Designing a minibinder against Amycolatopsis sigma-70

The binder covers a mostly helical surface of the RNA polymerase subunit sigma-70 from Amycolatopsis, where a stretch of nonpolar side chains is bordered by charged ones. All structures and binding outcomes here are computed, and none has been checked by experiment.

Target sequence: MKVDDGTIPAEAFDAHRVQLRTVAHRLLGSPDAADAAMREALARLTDAGVDNNLGSWLTAVVARVCIEQLRGREADVDLSNEARLADSVGLALVIALEQLTPAERLTFVLRDLFAMPYDEIGPIVNRSPVAARQLADRARHLVHDAGIDF

Starting binder, 82 residues: GMEEFPEEIKEYIKDFFEENGLSKEDEEENTRKVLELFKKFGKRFLAKYGGSPSYPREFRKFRSRMLILVKFANDFRVEQLN

In silico complex, binder last:
């Protein structure tokens, strides 16, 4: 297998290390926190990856770890930090979904964050309601496999 | 219209269009479309959380979700133009 080669996630994690660390740094705001999140993400690696986009799956795992770290900070912070946390969780979701097509991302947000019926979403994304559901399902699987709670 | 919504939502829409450098004509049409989405989803938000003790926390989540929606809608529109 040329792309995945059946490689355990640790080897794939190392191949994407710079990219993944950049994601963690953007979310957590310090190099030390990013390094800690990278170590935790590596410790959590499993072979339950996404079939056709390992980079996307690894990014989602790192984003999940970062969100958990941010929520741990919430237990000890004031209201201004809660506003920053909500923005950071939103940014983590945007980053985790960046590998999806614009149609998949938009359909997912309209359906899963805003509960819009697929009959109304279809025209917005130039798809039938059934096709729009398939777009949202792909995005939802990524988000749920990564354990992102938004 | 937007009188029913917190001024923060109105300010976010304005800042988003300014940051993205949209034309006046595109700004007016996109502002209208975004305001329609804010009306729809903002009314449901206020019905559920207006007057609730959780309003400040839930508003921060709602604002984040609207930011994401506007970004993804713009990305989709740009893709359709290319």
């Amino acid at each position: 297998m040329k792309v995945d080669d059946g490689t355990i996630p640790a080897e794939a994690f190392d191949a994407h290390r710079v990219q993944l660390r950049t994601v963690a740094h953007r979310l957590l705001g310090s190099p030390d926190a990013a390094d800690a999140a990278m170590r935790e993400a590596l410790a959590r690696l499993t072979d339950a990856g996404v079939d056709n986009n390992l980079g996307s799956w690894l990014t989602a795992v790192v984003a999940r770890v970062c969100i958990e770290q941010l929520r741990g900070r919430e237990a000890d912070v004031d209201l201004s930090n809660e506003a920053r946390l909500a923005d950071s969780v939103g940014l983590a979701l945007v980053i985790a979904l960046e590998q999806l097509t614009p149609a998949e991302r938009l359909t997912f947000v309209l359906r899963d964050l805003f509960a819009m019926p697929y009959d109304e979403i279809g025209p917005i994304v130039n798809r039938s309601p059934v096709a729009a559901r398939q777009l949202a399902d792909r995005a939802r699987h990524l988000v749920h496999d990564a354990g992102i709670d938004f | 219209g937007m009188e029913e919504f917190p001024e923060e939502i109105k300010e976010y829409i304005k800042d988003f269009f300014e940051e993205n450098g949209l034309s006046k004509e595109d700004e007016e049409e996109n502002t209208r479309k975004v305001l329609e989405l804010f009306k729809k989803f903002g009314k449901r938000f206020l019905a559920k959380y207006g007057g609730s003790p959780s309003y400040p926390r839930e508003f921060r989540k709602f604002r984040s979700r609207m930011l994401i929606l506007v970004k993804f809608a713009n990305d989709f529109r740009v893709e359709q133009l290319n």

The binder's third helix runs across target G90, V94, L106, V109, L110 and F114, while its second helix meets target F114, M116 and E120. Every swap changes a binder residue. Each mutant is built on, and compared with, the running best, which at first is the starting design.

1. F41R+L69F changes F41, which touches target L110, F114 and M116, and L69, which touches target V109, L110 and F114. This mutant's predicted binding is far weaker than that of the starting design. R41 only grazes target L113, F69 trades V109 for L106, and binder K40, R44 and F62 lose their links to target E120 and F114. A new charge and a bulkier side chain may together unsettle this nonpolar patch.

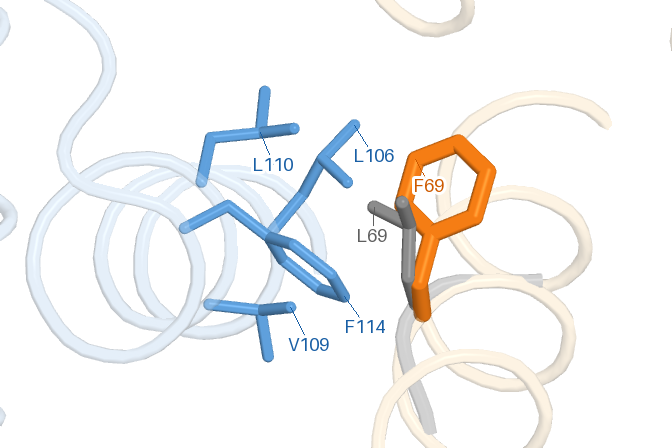
L69F with target L106, V109, L110 and F114; in close-ups the old side chain is gray, the new one orange and the target's residues blue. Dashes in these pictures mark polar contacts in a single prediction; a bond that most other predictions lack is treated as absent in the text.

2. F41N+F72Y changes F41 again, along with F72, which lies among target V94, L97, R105, L106 and V109. The computed affinity is lower than that of the running best. The binder shifts, N41 retains only F114, and Y72 loses V94. A smaller polar residue and an added hydroxyl may cover these greasy surfaces less well, though their effects cannot be separated.

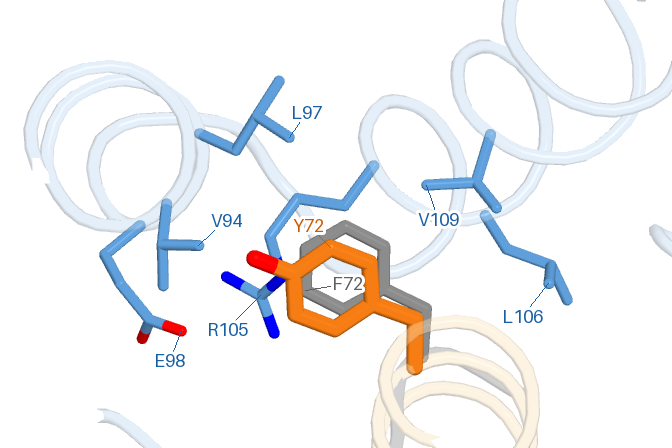
F72Y with target V94, L97, R105, L106 and V109.

3. S64R+R65N replaces S64, hydrogen-bonded to the backbone of target A86, and R65, which touches target L113 and F114 and bonds to the backbone of F150. Modeling suggests that the binder gains affinity, and this becomes the running best. R64 lies against target G90, and N65 keeps L113 and F114. Both hydrogen bonds go, as does binder R63's salt bridge to target D87. Glycine leaves room that arginine's long stem may fill, but the contacts do not fully explain the gain.

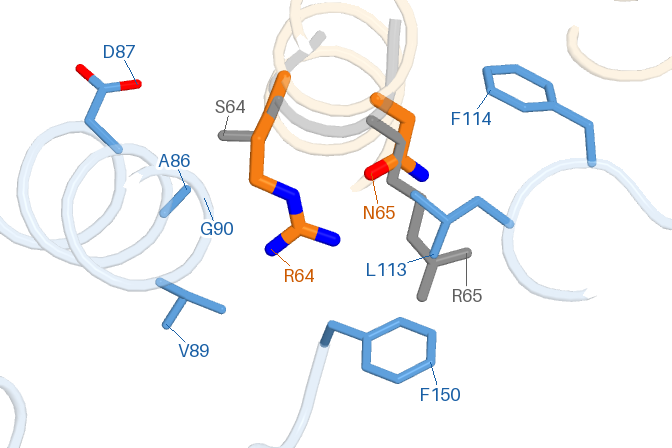
S64R+R65N with target A86, D87, G90, L113, F114 and F150.

4. Y12M+L22I+E79D alters Y12 and L22, which have no steady target contact, and E79, which touches target P102. Predicted binding is on par with that of the running best, which stays. M12 and I22 remain out of contact, the shorter D79 loses P102, and binder I68 picks up target L113. The contact at position 79 seems to matter little.

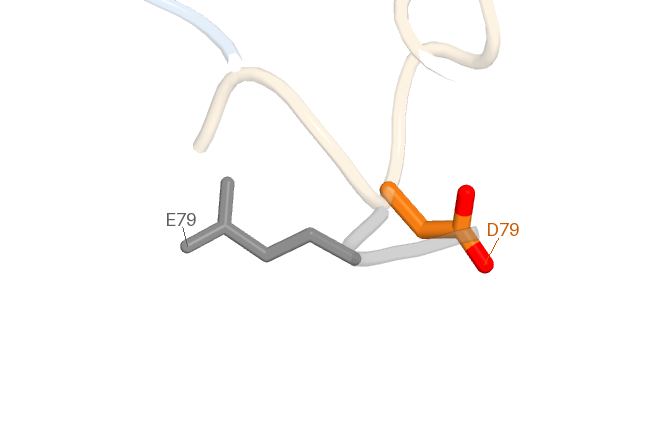
E79D, with the old binder laid onto the new pose and no target residue close enough to draw.

5. F62A+E79N removes the ring of F62, which rests on target F114, and the charge of E79, beside target P102. The mutant's expected affinity is much lower. N79 still reaches P102, but A62 has no steady contact, and binder R44 loses its hydrogen bond to the F114 backbone. The missing ring is the likelier cause, although the lost charge could contribute.

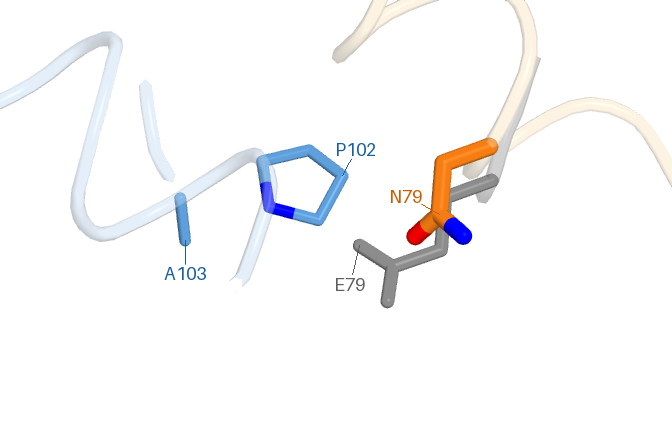
E79N with target P102 and A103.

6. F41Y+F76L changes F41, now against target F114 and M116, and F76, which sits among target P102, A103, L106 and V125. In the model, the binder loses a great deal of affinity. Both new residues keep those neighbors, while binder F62 comes off F114. Touching the same residues need not mean fitting as well: leucine may underfill the site, or tyrosine's hydroxyl may disturb the surroundings of F114.

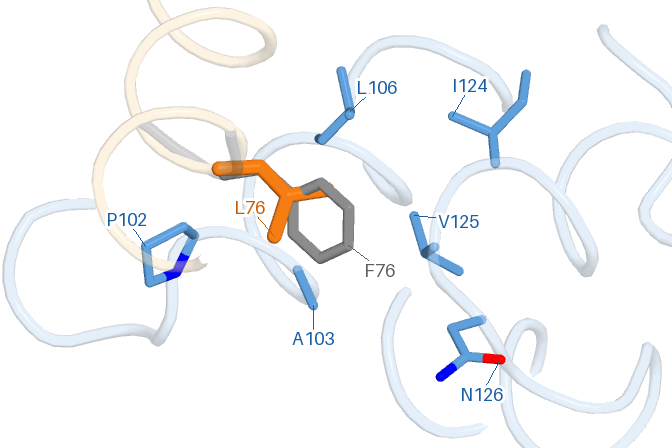
F76L with target P102, A103, L106 and V125.

7. F62A+F76L replaces the rings that meet target F114 and the site around target P102 and L106. Binding is predicted to be far weaker than for the running best. The model cannot place the binder reliably, so there are no new contacts to interpret. Shrinking two well-separated anchors plausibly leaves too little to hold the helix.

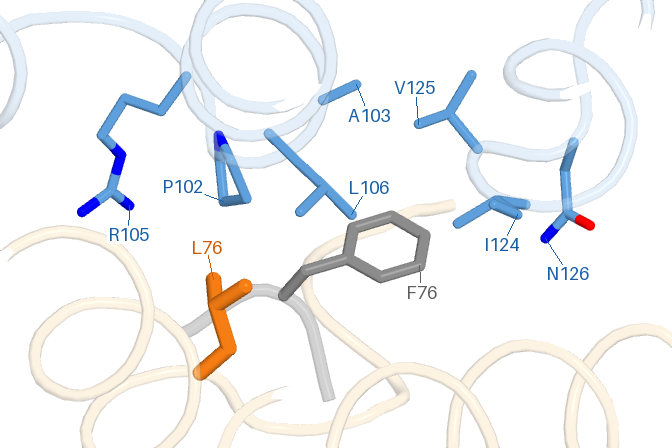
F76L with target P102, A103, R105, L106 and V125.

8. F62I+F76L changes the same two rings, this time offering target F114 an isoleucine. The computed affinity is again much lower, and the binder's position is uncertain. A larger aliphatic residue at 62 does not rescue this pair. Aromatic shape may matter there, but F76L, shared by this mutant and the previous two, could account for the loss.

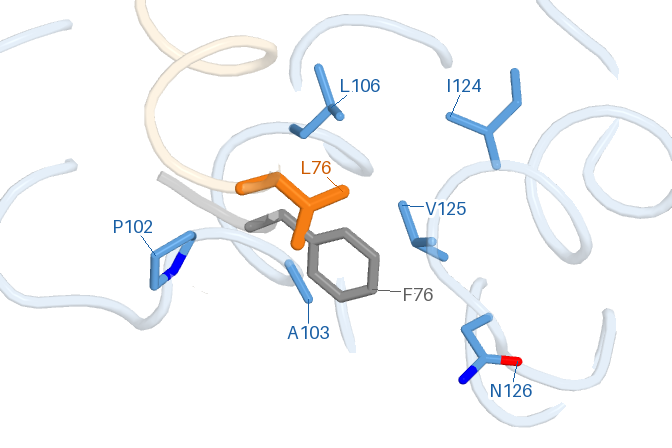
F76L with target P102, A103, L106, I124 and V125.

9. R60A+R64K changes R60, which forms a salt bridge with target E82 and touches A83, and R64, on target G90. Modeling suggests that the binder retains its affinity, and the running best stays. A60 only brushes the target, K64 covers A86 and G90, binder R57 reaches E82, and binder R63 regains its bridge to D87. Neighboring charges seem able to compensate along this edge.

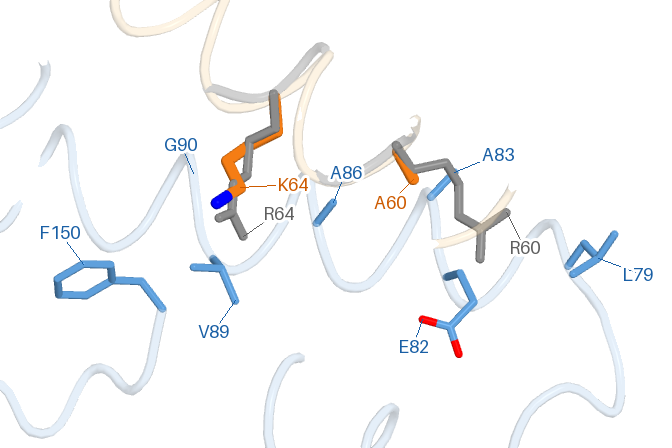
R60A+R64K with target E82, A83, A86 and G90.

10. N65L+D75E replaces N65, against target L113 and F114, and D75, which forms a salt bridge with target R105. The mutant's predicted binding is far weaker, and no dependable binding arrangement emerges. Both swaps look mild, since leucine suits nonpolar neighbors and glutamate keeps the charge. Shape or reach may be at fault, but there are no contacts to tell us which.

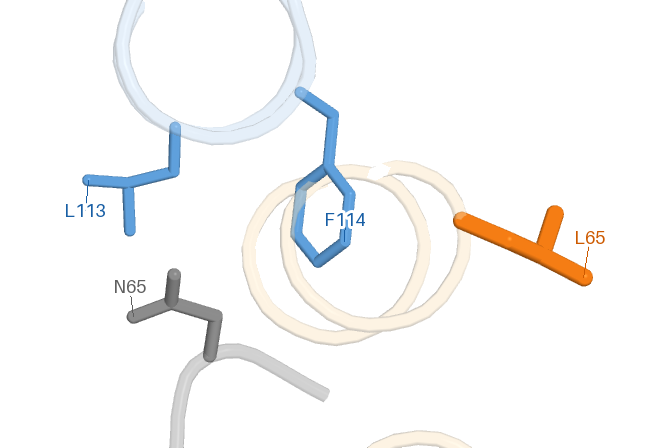
N65L, laid onto the earlier design's pose, with target L113 and F114.

11. F41Y+A73I alters F41, on target F114 and M116, and A73, on target L106. Affinity is expected to be much lower than that of the running best. Y41 leaves F114, touches target M116 and P117, and hydrogen-bonds to E120, while binder R44 loses its backbone bond. I73 hardly reaches L106. The hydroxyl may draw the ring out of place, and isoleucine, branched close to the backbone, may fit the helix poorly.

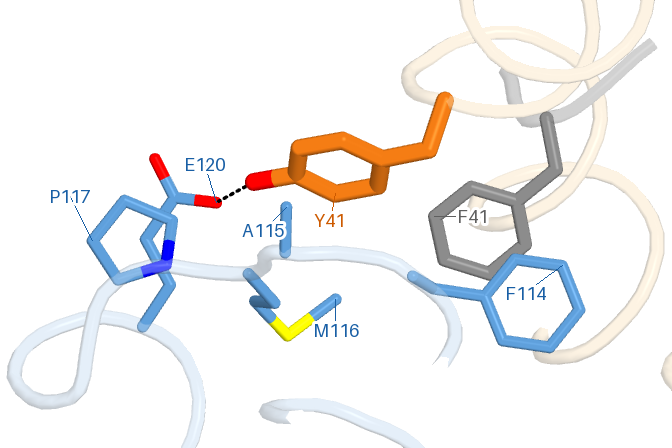
F41Y with target F114, M116, P117 and E120.

12. K33L+A73M+E79D changes K33, which has no steady target contact, A73, on target L106, and E79, on target P102. The binder gains affinity in the model, and all three swaps enter the running best. L33 grazes target I124, M73 lies against L106, and D79 keeps P102. Flexible methionine may cover L106 better than alanine does. E79D was part of the neutral mutant 4, which points toward the other two swaps without singling out either.

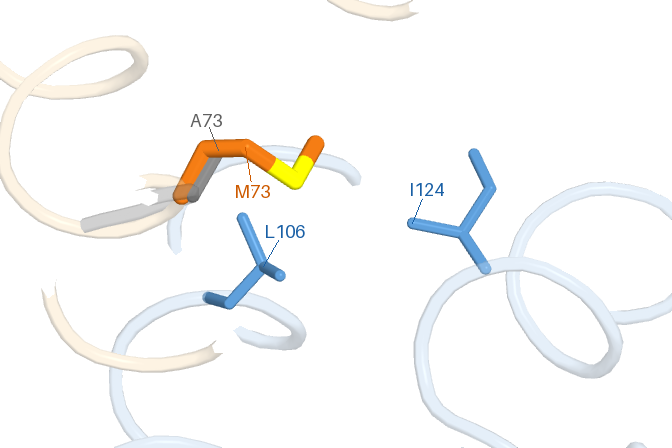
A73M with target L106 and I124.

13. F41K+F72M replaces F41, on target L110, F114 and M116, and F72, in the site between target V94 and V109. Predicted binding is on par with that of the running best, which is kept. K41 touches F114 and hydrogen-bonds to its backbone, perhaps standing in for the bond that binder R44 loses. M72 keeps all its predecessor's neighbors except L97. Neither ring is indispensable, then, given suitable replacements.

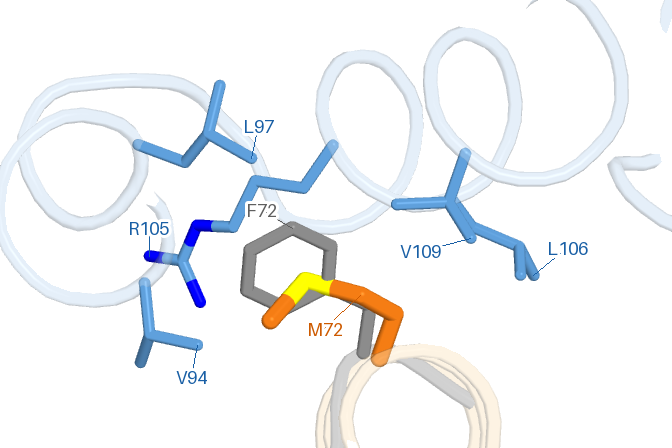
F72M with target V94, L97, R105, L106 and V109.

14. I68K+F76A changes I68, against target L93 and V94, and F76, among target P102, A103, L106 and V125. The computed affinity is far lower, and the model finds no trustworthy placement. Putting a charge against nonpolar residues and emptying the F76 site could each be costly.

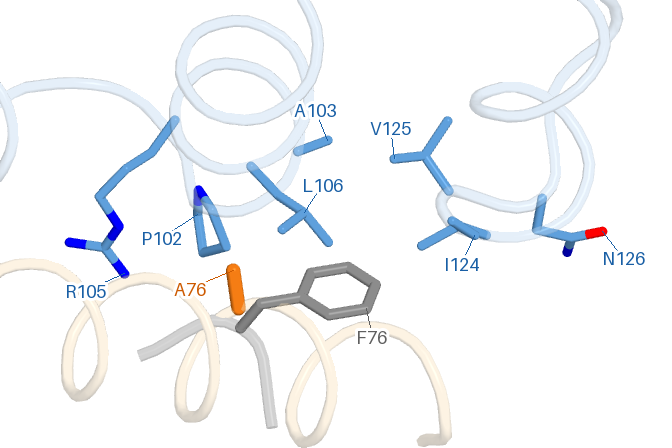
F76A with target P102, A103, L106 and V125.

15. K40V+R44I+M73T replaces K40, which touches target M116 and pairs with E120, R44, bonded to the target F114 backbone, and M73, on target L106. Modeling suggests that the binder loses affinity. V40 and I44 make no steady contact, T73 only skims L106, and binder F41 and F62 lose target L110 and F114 respectively. These shorter side chains probably lack the reach, and valine and isoleucine cannot supply the lost polar bonds.

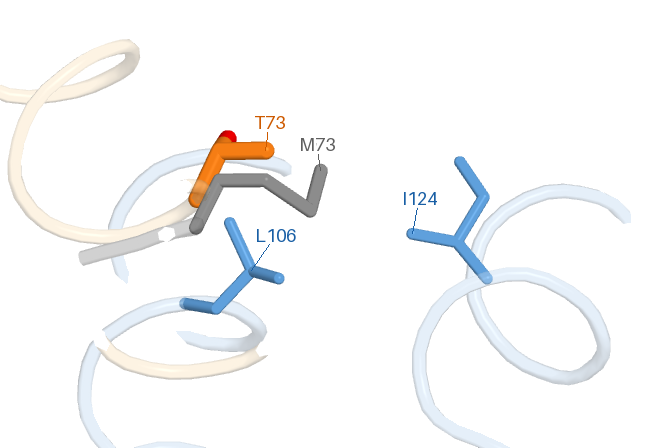
M73T with target L106 and I124.

16. F5L+R57Y changes F5, in a loop, and R57, in the third helix, neither in steady contact with the target. Predicted binding is stronger, and this becomes the running best. Neither new residue makes a steady contact, while binder R60 loses its bridge to target E82 and binder I68 loses target L93. The contacts do not explain the gain, which might come from within the binder's own fold.

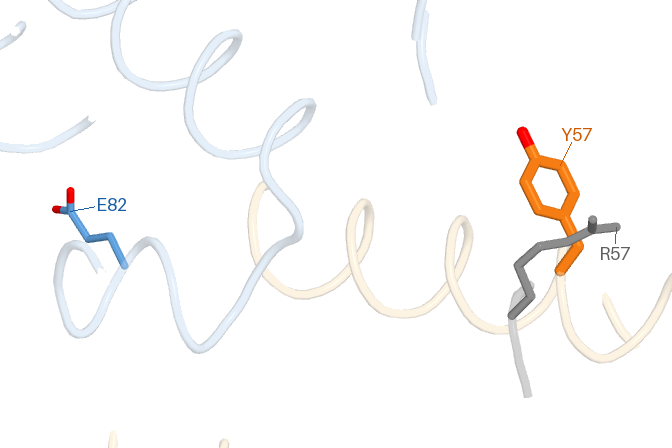
R57Y with target E82.

The overall best is mutant 16, which carries F5L+K33L+R57Y+S64R+R65N+A73M+E79D. Its interface is modeled with confidence, and its predicted binding is far stronger than that of the starting design.

Final sequence: GMEELPEEIKEYIKDFFEENGLSKEDEEENTRLVLELFKKFGKRFLAKYGGSPSYPYEFRKFRRNMLILVKFMNDFRVDQLN

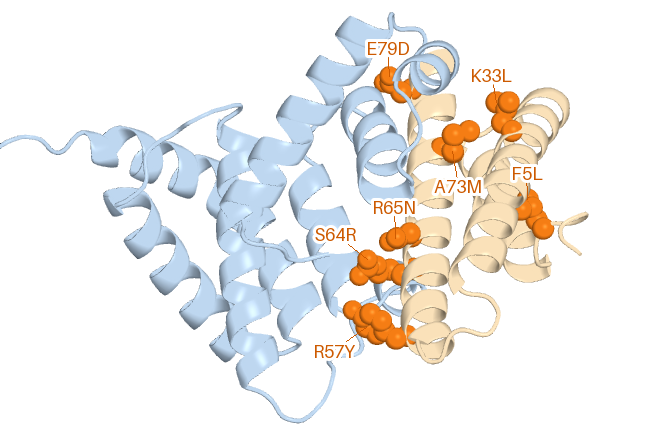
The final complex, with the target pale blue, the binder pale orange and the side chains that differ from the start as orange spheres.

The predictions favor a binder that lays a nonpolar helix face along this target, with phenylalanine at 62 against target F114 and at 76 among target P102, A103, L106 and V125. Every mutant that changes either ring does much worse, though always with a second swap present. Between them, the favored design keeps M66, I68, L69 and F72 over target V94, L106, V109, L110 and F114. Methionine can serve at 72, and at 73 it fares better than the branched isoleucine or threonine. Position 41 works as phenylalanine, or as lysine alongside M72, whereas mutants with arginine, asparagine or tyrosine there lose predicted affinity.

Around this core, the predictions favor keeping K40 for target E120, R44 for the target F114 backbone and D75 for target R105, with a long basic residue at 64 and asparagine at 65. The salt bridges to target E82 and D87 appear dispensable, and position 79 accepts either acid. The main things to avoid are smaller side chains at 62 and 76, short nonpolar ones at 40 and 44 and, more tentatively, added bulk at 69 or a charge at 68.